# Reading a Nanobody Interface on NapD, Mutation by Mutation

## The surface under the binder

The binder in this handout covers one face of a small protein, and that face has two characters. Its middle is a run of neighbouring strands lined with greasy and aromatic side chains. Around them sits a ring of acidic residues, several within reach of the binder. A good partner has to satisfy both the oily centre and the negative rim.

The target is the chaperone NapD from Gammaproteobacteria, which helps in the maturation of the periplasmic nitrate reductase. The binder is a nanobody, a single antibody domain that makes contact mostly through three loops, CDR1, CDR2 and CDR3. All structures and binding outcomes here are computed estimates; nobody has measured them.

Target, NapD: MSTGDEYHVASFVALVDHDEVSNVRSHIETLPGGEVHIQSETGKLVFTIEAPTHNHIAKQMDLLKDLQGMLSLAPVYHQYISE

Starting nanobody: QVQLQESGGGLVAAGGSLRLSCAASGNTSRIHRMGWYRQAPGKERELVASISRKGIINYADSVKGRFTISRDNAKNTVYLAMASLKPEDTAVYYCAAMRLDFNLERLVVTLEFPYWGQGTQVTVSS

Residues are numbered sequentially along each chain, not by an antibody scheme. On the target, the greasy centre includes V9, V13, I38, V46, V76, Y77 and I81, with Y7 and H37 close by. The acidic rim includes E29, E35, E50 and E83. In the starting model, the binder's CDR3 lies over the centre, while R33 in CDR1 and R53 and K54 in CDR2 form salt bridges with the rim.

Each round changes the parent sequence, meaning the best design so far. Try to answer each question before reading on.

## S52N with V109F

If we introduce S52N and V109F together, does binding go down? Yes, it is predicted to drop sharply, so the parent sequence stays. In the parent, S52 in CDR2 hydrogen-bonds to target E50. V109 in CDR3 packs against H37 and T48, and its backbone hydrogen-bonds to S11. In the new model neither replacement settles into a reliable position. Phenylalanine is much larger than valine and may not fit here, but the pair cannot tell us which mutation does the harm.

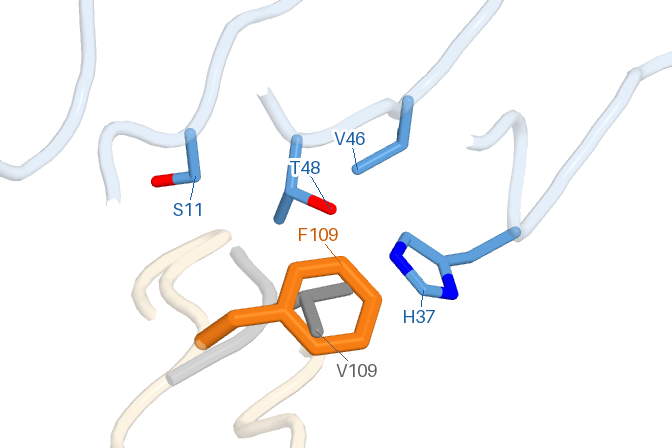
Close-up of V109F, with the old side chain in gray, the new one in orange and target residues S11, H37, V46 and T48 in blue. Here and below, any dashes link polar atoms that lie close in one sampled model; the text counts only contacts that most of the models share.

## L107P

How does L107P affect the favourability of binding? It is predicted to fall a long way, and the parent sequence is kept. L107 sits in CDR3 and packs on target V46. P107 still does so, and the one other listed loss is I56 of the binder letting go of Y7. These contacts do not account for so large a fall. Proline's stiff backbone, which may not suit this loop, is a possible cause.

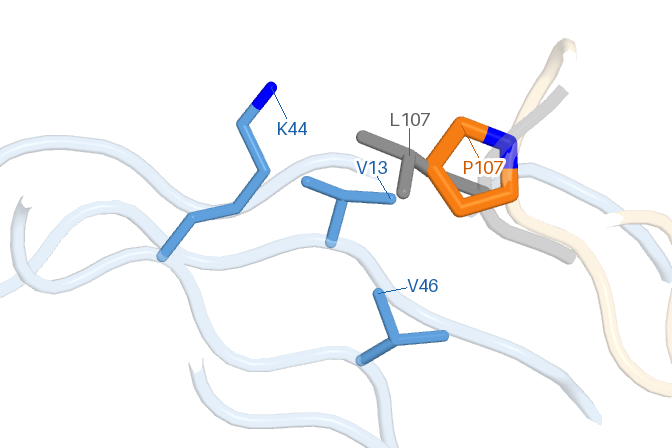
Close-up of L107P beside target residues V13, K44 and V46.

## V108W with T110N

Is the V108W and T110N variant affinity-enhancing, affinity-reducing or neutral? It is predicted to be strongly affinity-reducing, and the parent sequence stands. V108 packs on target V76 and Y77, and T110 packs on Y77. Afterwards W108 only grazes V76, and N110 makes faint contact with Y77 and Q79. Between them, V109 loses its backbone hydrogen bond to S11 and its packing on H37. New contacts from S52 to Y7 and from L107 to V13 and V76 do not make up for this. Tryptophan's bulk may be too much for valine's place, though the two mutations are not separated.

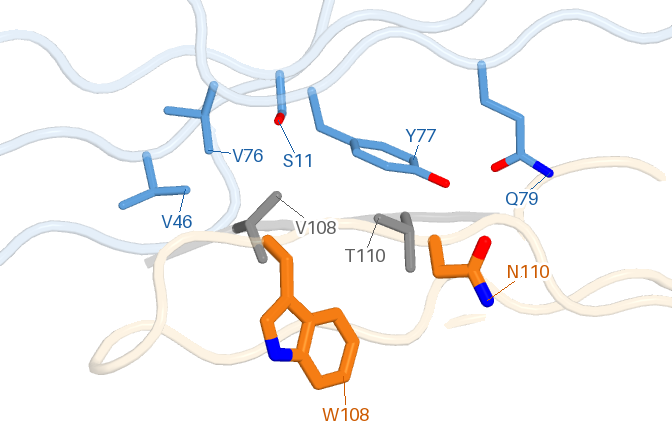
Close-up of V108W and T110N with target residues S11, V46, V76, Y77 and Q79.

## H32N with L107V

Working through a panel of designs, would you expect H32N plus L107V to make the binder stick better? No, binding is predicted to become much worse, and the parent sequence remains. H32 in CDR1 hydrogen-bonds to both Y7 and E50 of the target; N32 keeps only Y7. V107 still packs on V46, as leucine did, but nearby V108 loses V76. S52 gains contact with Y7 and K54 with G33. Valine is smaller than leucine and may fill the greasy centre less well, yet the lost E50 bond could matter just as much.

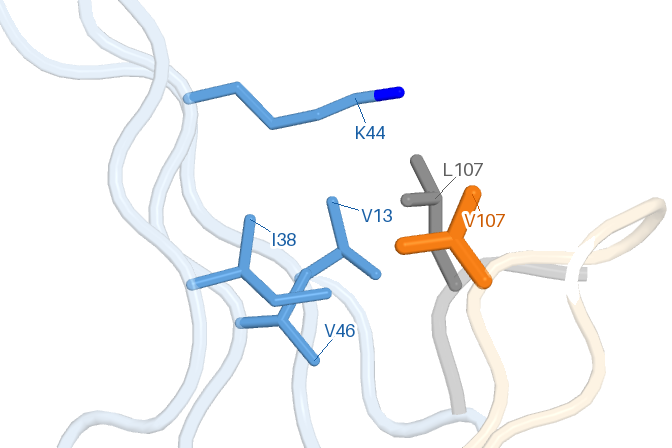
Close-up of L107V with target residues V13, I38, K44 and V46.

## M98Q with V108T

Suppose M98Q and V108T go in together: does binding go down? Yes, a steep drop is predicted, and the parent sequence is unchanged. Both positions are in CDR3, where M98 packs on target I81 and V108 on V76 and Y77. Neither Q98 nor T108 finds a dependable place in the model. Both mutations put a polar side chain against a mostly greasy surface, which probably costs binding, though the share of each is unknown.

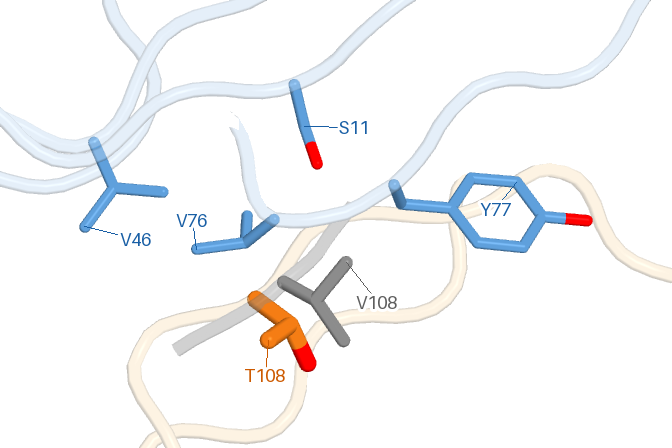
Close-up of V108T with target residues S11, V46, V76 and Y77.

## R33Q

What happens to the favourability of binding with R33Q alone? It is predicted to go down substantially, so the parent sequence carries on. R33 in CDR1 does two jobs, packing on target Y7 and forming a salt bridge with E83. Q33 has no clear position in the model. Glutamine is polar but uncharged, so it cannot rebuild the salt bridge, and that is the likely reason for the loss. Since this is a single mutation, the predicted drop belongs to position 33.

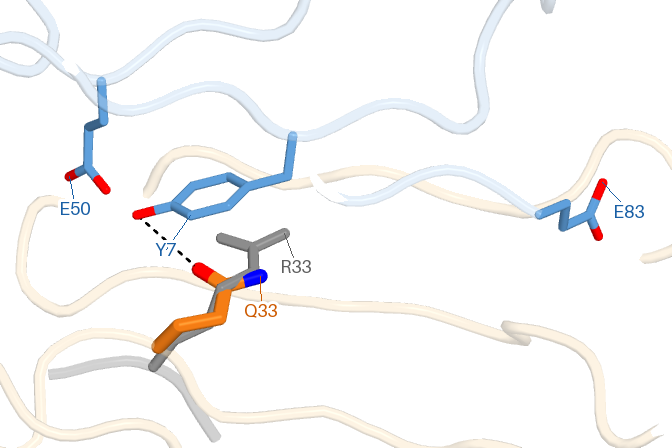
Close-up of R33Q with target residues Y7, E50 and E83.

## R33W with V109I

How would you classify R33W plus V109I: enhancing, reducing or neutral? The prediction is strongly affinity-reducing, and the parent sequence holds its place. W33 packs on target Y7 and I81 but gives up the salt bridge with E83. S50 and N58 also lose their hydrogen bonds to E83, and H32 loses Y7. I109, meanwhile, keeps every contact V109 had and adds V46. S52 and K54 pick up contacts too. The missing positive charge beside E83 is the likelier weakness, although I109 is not tested alone.

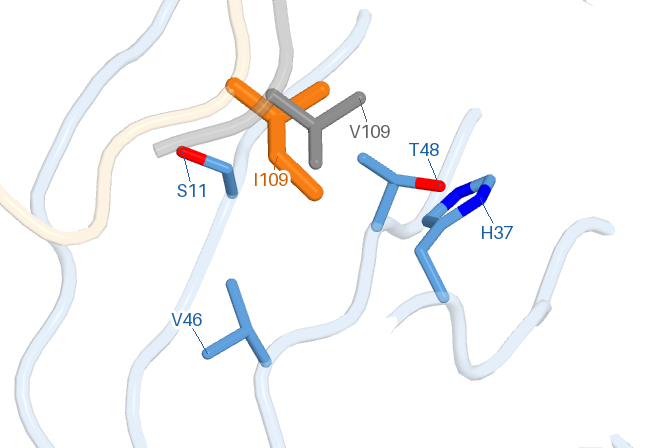
Close-up of V109I with target residues S11, H37, V46 and T48.

## L107T with T110D

Does the pair L107T and T110D help the binder hold on? No, it is predicted to bind far less well, and the parent sequence is retained. L107 packs on target V46 and T110 on Y77. Neither T107 nor D110 is placed with confidence. Threonine is more polar than leucine, and aspartate brings a negative charge to a spot that faces an aromatic ring. Either change may hurt, and this round cannot rank them.

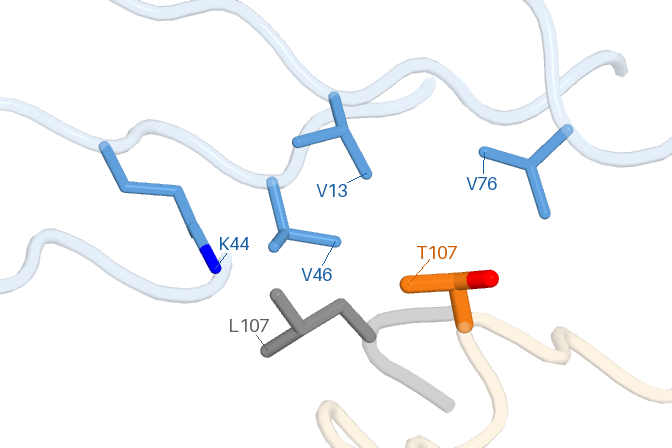
Close-up of L107T with target residues V13, K44, V46 and V76.

## L100I

If L100I is the only change, does binding go down? Yes, and the predicted fall is large, so the parent sequence stays put. This looks like a gentle swap, since leucine and isoleucine are equally greasy and the same size. L100 in CDR3 makes only slight contact with target H37, whereas I100 packs on Y7. H32, S52 and K54 gain contacts as well. Against that, I56 loses Y7, V108 loses V76, and V109 loses its backbone bond to S11. The different branching of isoleucine may disturb its neighbours, but the contacts give no firm explanation.

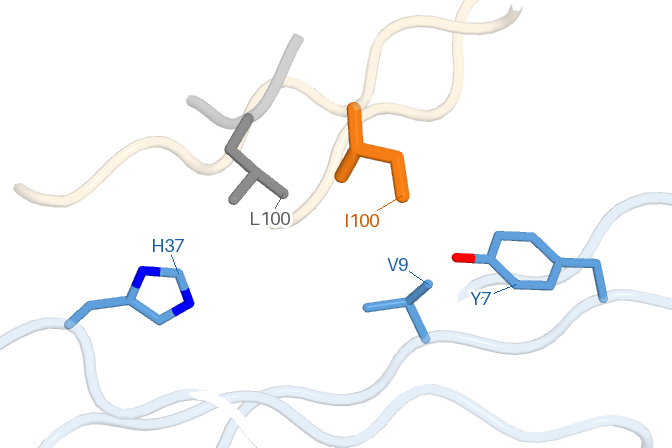
Close-up of L100I with target residues Y7, V9 and H37.

## N58P

How does N58P shift the favourability of binding? Sharply downward, by prediction, and the parent sequence is kept. The side chain of N58, in CDR2, hydrogen-bonds to the backbone of target E6 and to E83. P58 has no lasting contact with the target. R33 and S50 also lose their bonds to E83, and the binder's D61 ends up near D5, like charge facing like. Proline's side chain cannot hydrogen-bond, which probably explains part of the loss.

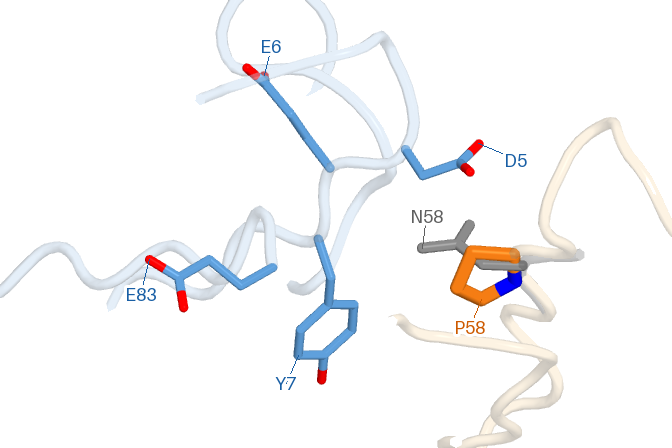
Close-up of N58P with target residues D5, E6, Y7 and E83.

## K54N with L111Q

Would you call K54N plus L111Q enhancing, reducing or neutral? Strongly affinity-reducing, according to the prediction, so the parent sequence remains in use. K54 in CDR2 forms a salt bridge with target E29, and its side chain hydrogen-bonds to the backbone of G34. L111 in CDR3 packs on Y7, while its backbone hydrogen-bonds to Q79. Neither replacement takes up a reliable position. Asparagine has no charge to offer E29, and glutamine is less greasy than leucine; both may contribute.

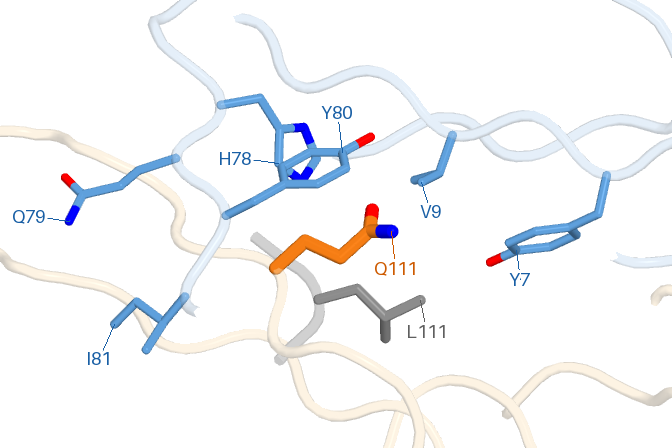
Close-up of L111Q with target residues Y7, V9, H78, Q79, Y80 and I81.

## F102H

Does F102H make the binder stick better? Yes, binding is predicted to improve, and F102H joins the parent sequence. F102 in CDR3 packs on target H37. H102 keeps that packing and adds a hydrogen bond to the same residue. V108 loses its contact with Y77 but still packs on V76. Histidine is aromatic like phenylalanine but also polar, so it can plausibly do both jobs at once.

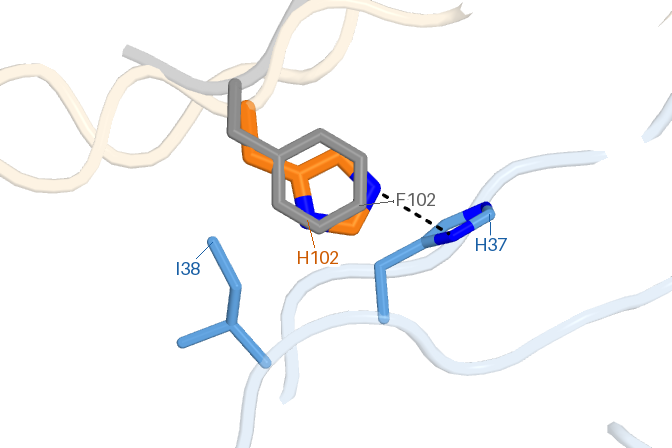
Close-up of F102H with target residues H37 and I38.

## M98I

With H102 in place, does M98I make binding go down? Yes, a plain drop is predicted, and the F102H parent sequence goes forward unaltered. M98 packs on target I81, while I98 only brushes against it. Elsewhere V108 regains Y77, and L111 trades its packing on Y7 for packing on V9 and Q79. Isoleucine is greasy enough, but its side chain is shorter than methionine's, which may be why it meets I81 less fully.

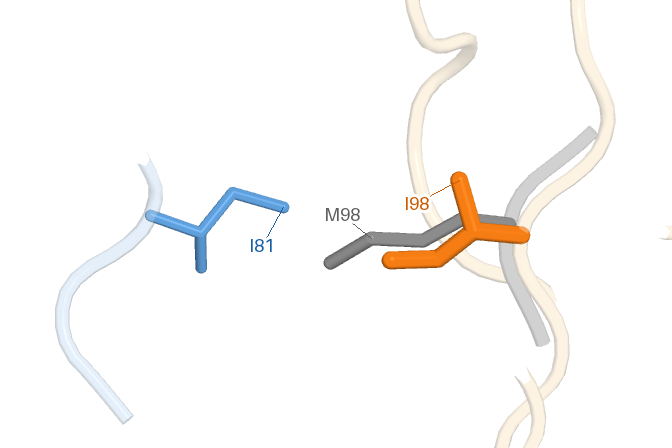
Close-up of M98I with target residue I81.

## S50A with L104F

How is the favourability of binding affected by S50A and L104F together? It is predicted to go up, and both mutations enter the parent sequence. S50 in CDR2 hydrogen-bonds to target E83, and A50 has no steady contact to replace that. F104 in CDR3 packs on I38, just as L104 did. Around them Y37 gains a hydrogen bond to E83, K54 adds packing on E35, and N58 loses its bond to E83. The larger, aromatic phenylalanine may cover I38 better, but the contacts do not settle it, and the gain belongs to the pair.

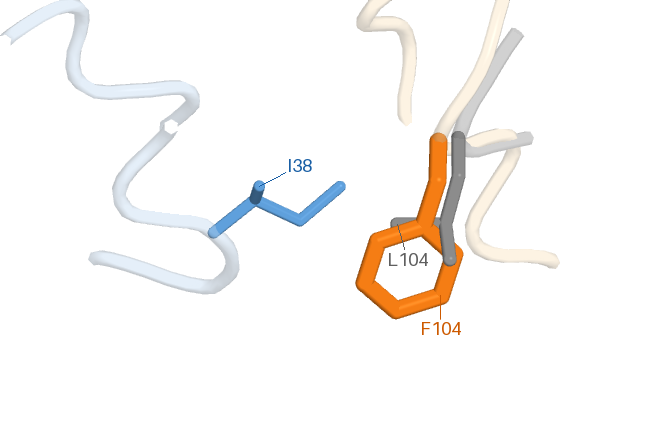
Close-up of L104F with target residue I38.

## H32I with V109S

Where does H32I plus V109S belong: enhancing, reducing or neutral? Affinity-reducing, by a plain predicted margin, so the parent sequence keeps A50, H102 and F104 and takes nothing new. H32 now hydrogen-bonds to target E50 only, and I32 merely skims Y7 and E50. S109 keeps the backbone bond to S11 but loses the packing on H37 and T48. L111 also lets go of Y7 and Q79, despite new contacts from S52 and K54. Isoleucine cannot hydrogen-bond through its side chain, and serine is smaller and more polar than valine; either may be to blame.

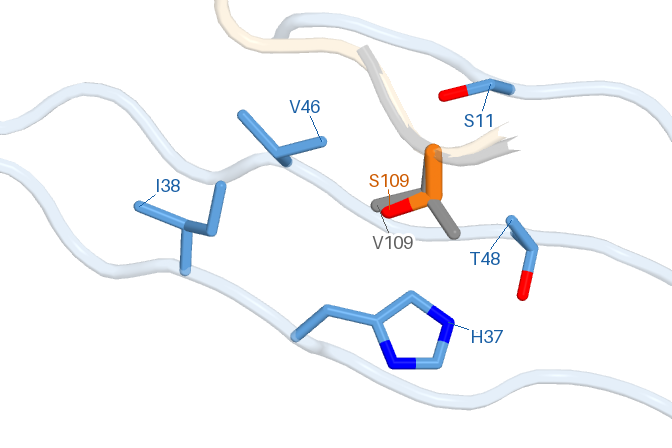
Close-up of V109S with target residues S11, H37, I38, V46 and T48.

## S52G with V108L

Does combining S52G and V108L improve the grip on the target? No, binding is predicted to become much worse, and the parent sequence is unchanged. S52 hydrogen-bonds to target E50, whereas G52 has only faint contact with Y7 and E50. L108 packs on Y77 instead of V76. L111 loses both Y7 and its backbone bond to Q79, while K54 gains contacts with G33 and E50. Glycine has no side chain to bond with E50, a likely cost, but leucine's extra size may count too.

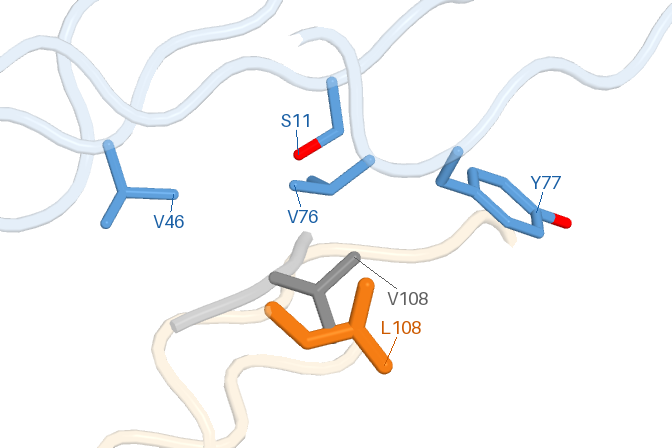
Close-up of V108L with target residues S11, V46, V76 and Y77.

## The best design

The best design carries S50A, F102H and L104F, and it is predicted to bind far better than the starting nanobody.

Best nanobody: QVQLQESGGGLVAAGGSLRLSCAASGNTSRIHRMGWYRQAPGKERELVAAISRKGIINYADSVKGRFTISRDNAKNTVYLAMASLKPEDTAVYYCAAMRLDHNFERLVVTLEFPYWGQGTQVTVSS

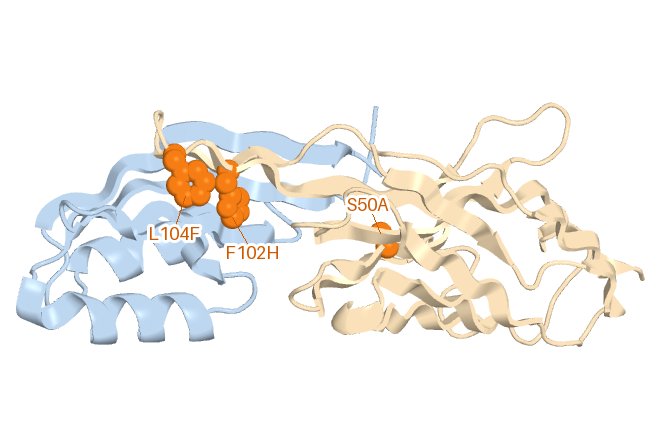
The whole final complex, with the target in pale blue, the binder in pale orange and the side chains that differ from the start as orange spheres.

## What this target wants from a binder

The predictions favour positive charge at the acidic rim. R33 is the clearest case: glutamine alone fails there, and tryptophan fails in a pair, even with good packing on Y7. K54, facing E29, and R53, facing E35, fit the same pattern, though K54 is tested only alongside L111Q and R53 not at all. Avoid adding negative charge near this rim; D61 already sits close to D5 in the best design.

Small polar groups appear useful at the edge of the site. The predictions favour keeping H32 and S52, which both bond to E50, though their replacements always come in pairs. N58P is predicted to do harm by itself. S50 seems less strict, since alanine is tolerated there alongside L104F.

Over the centre, the predictions favour greasy side chains of particular sizes. M98 suits I81 better than isoleucine does. Leucine is the safest choice at 107, where proline fails alone and valine and threonine fail in pairs. At 108 and 109, valine outlasts every paired alternative, larger or more polar, so its size looks well matched, if not proven. L100, T110 and L111 are also best left alone, with firm evidence only for L100.

Facing H37, an aromatic residue that can also hydrogen-bond, such as H102, is favoured over a purely greasy one. Facing I38, F104 looks promising, with the reminder that it is tested only together with S50A.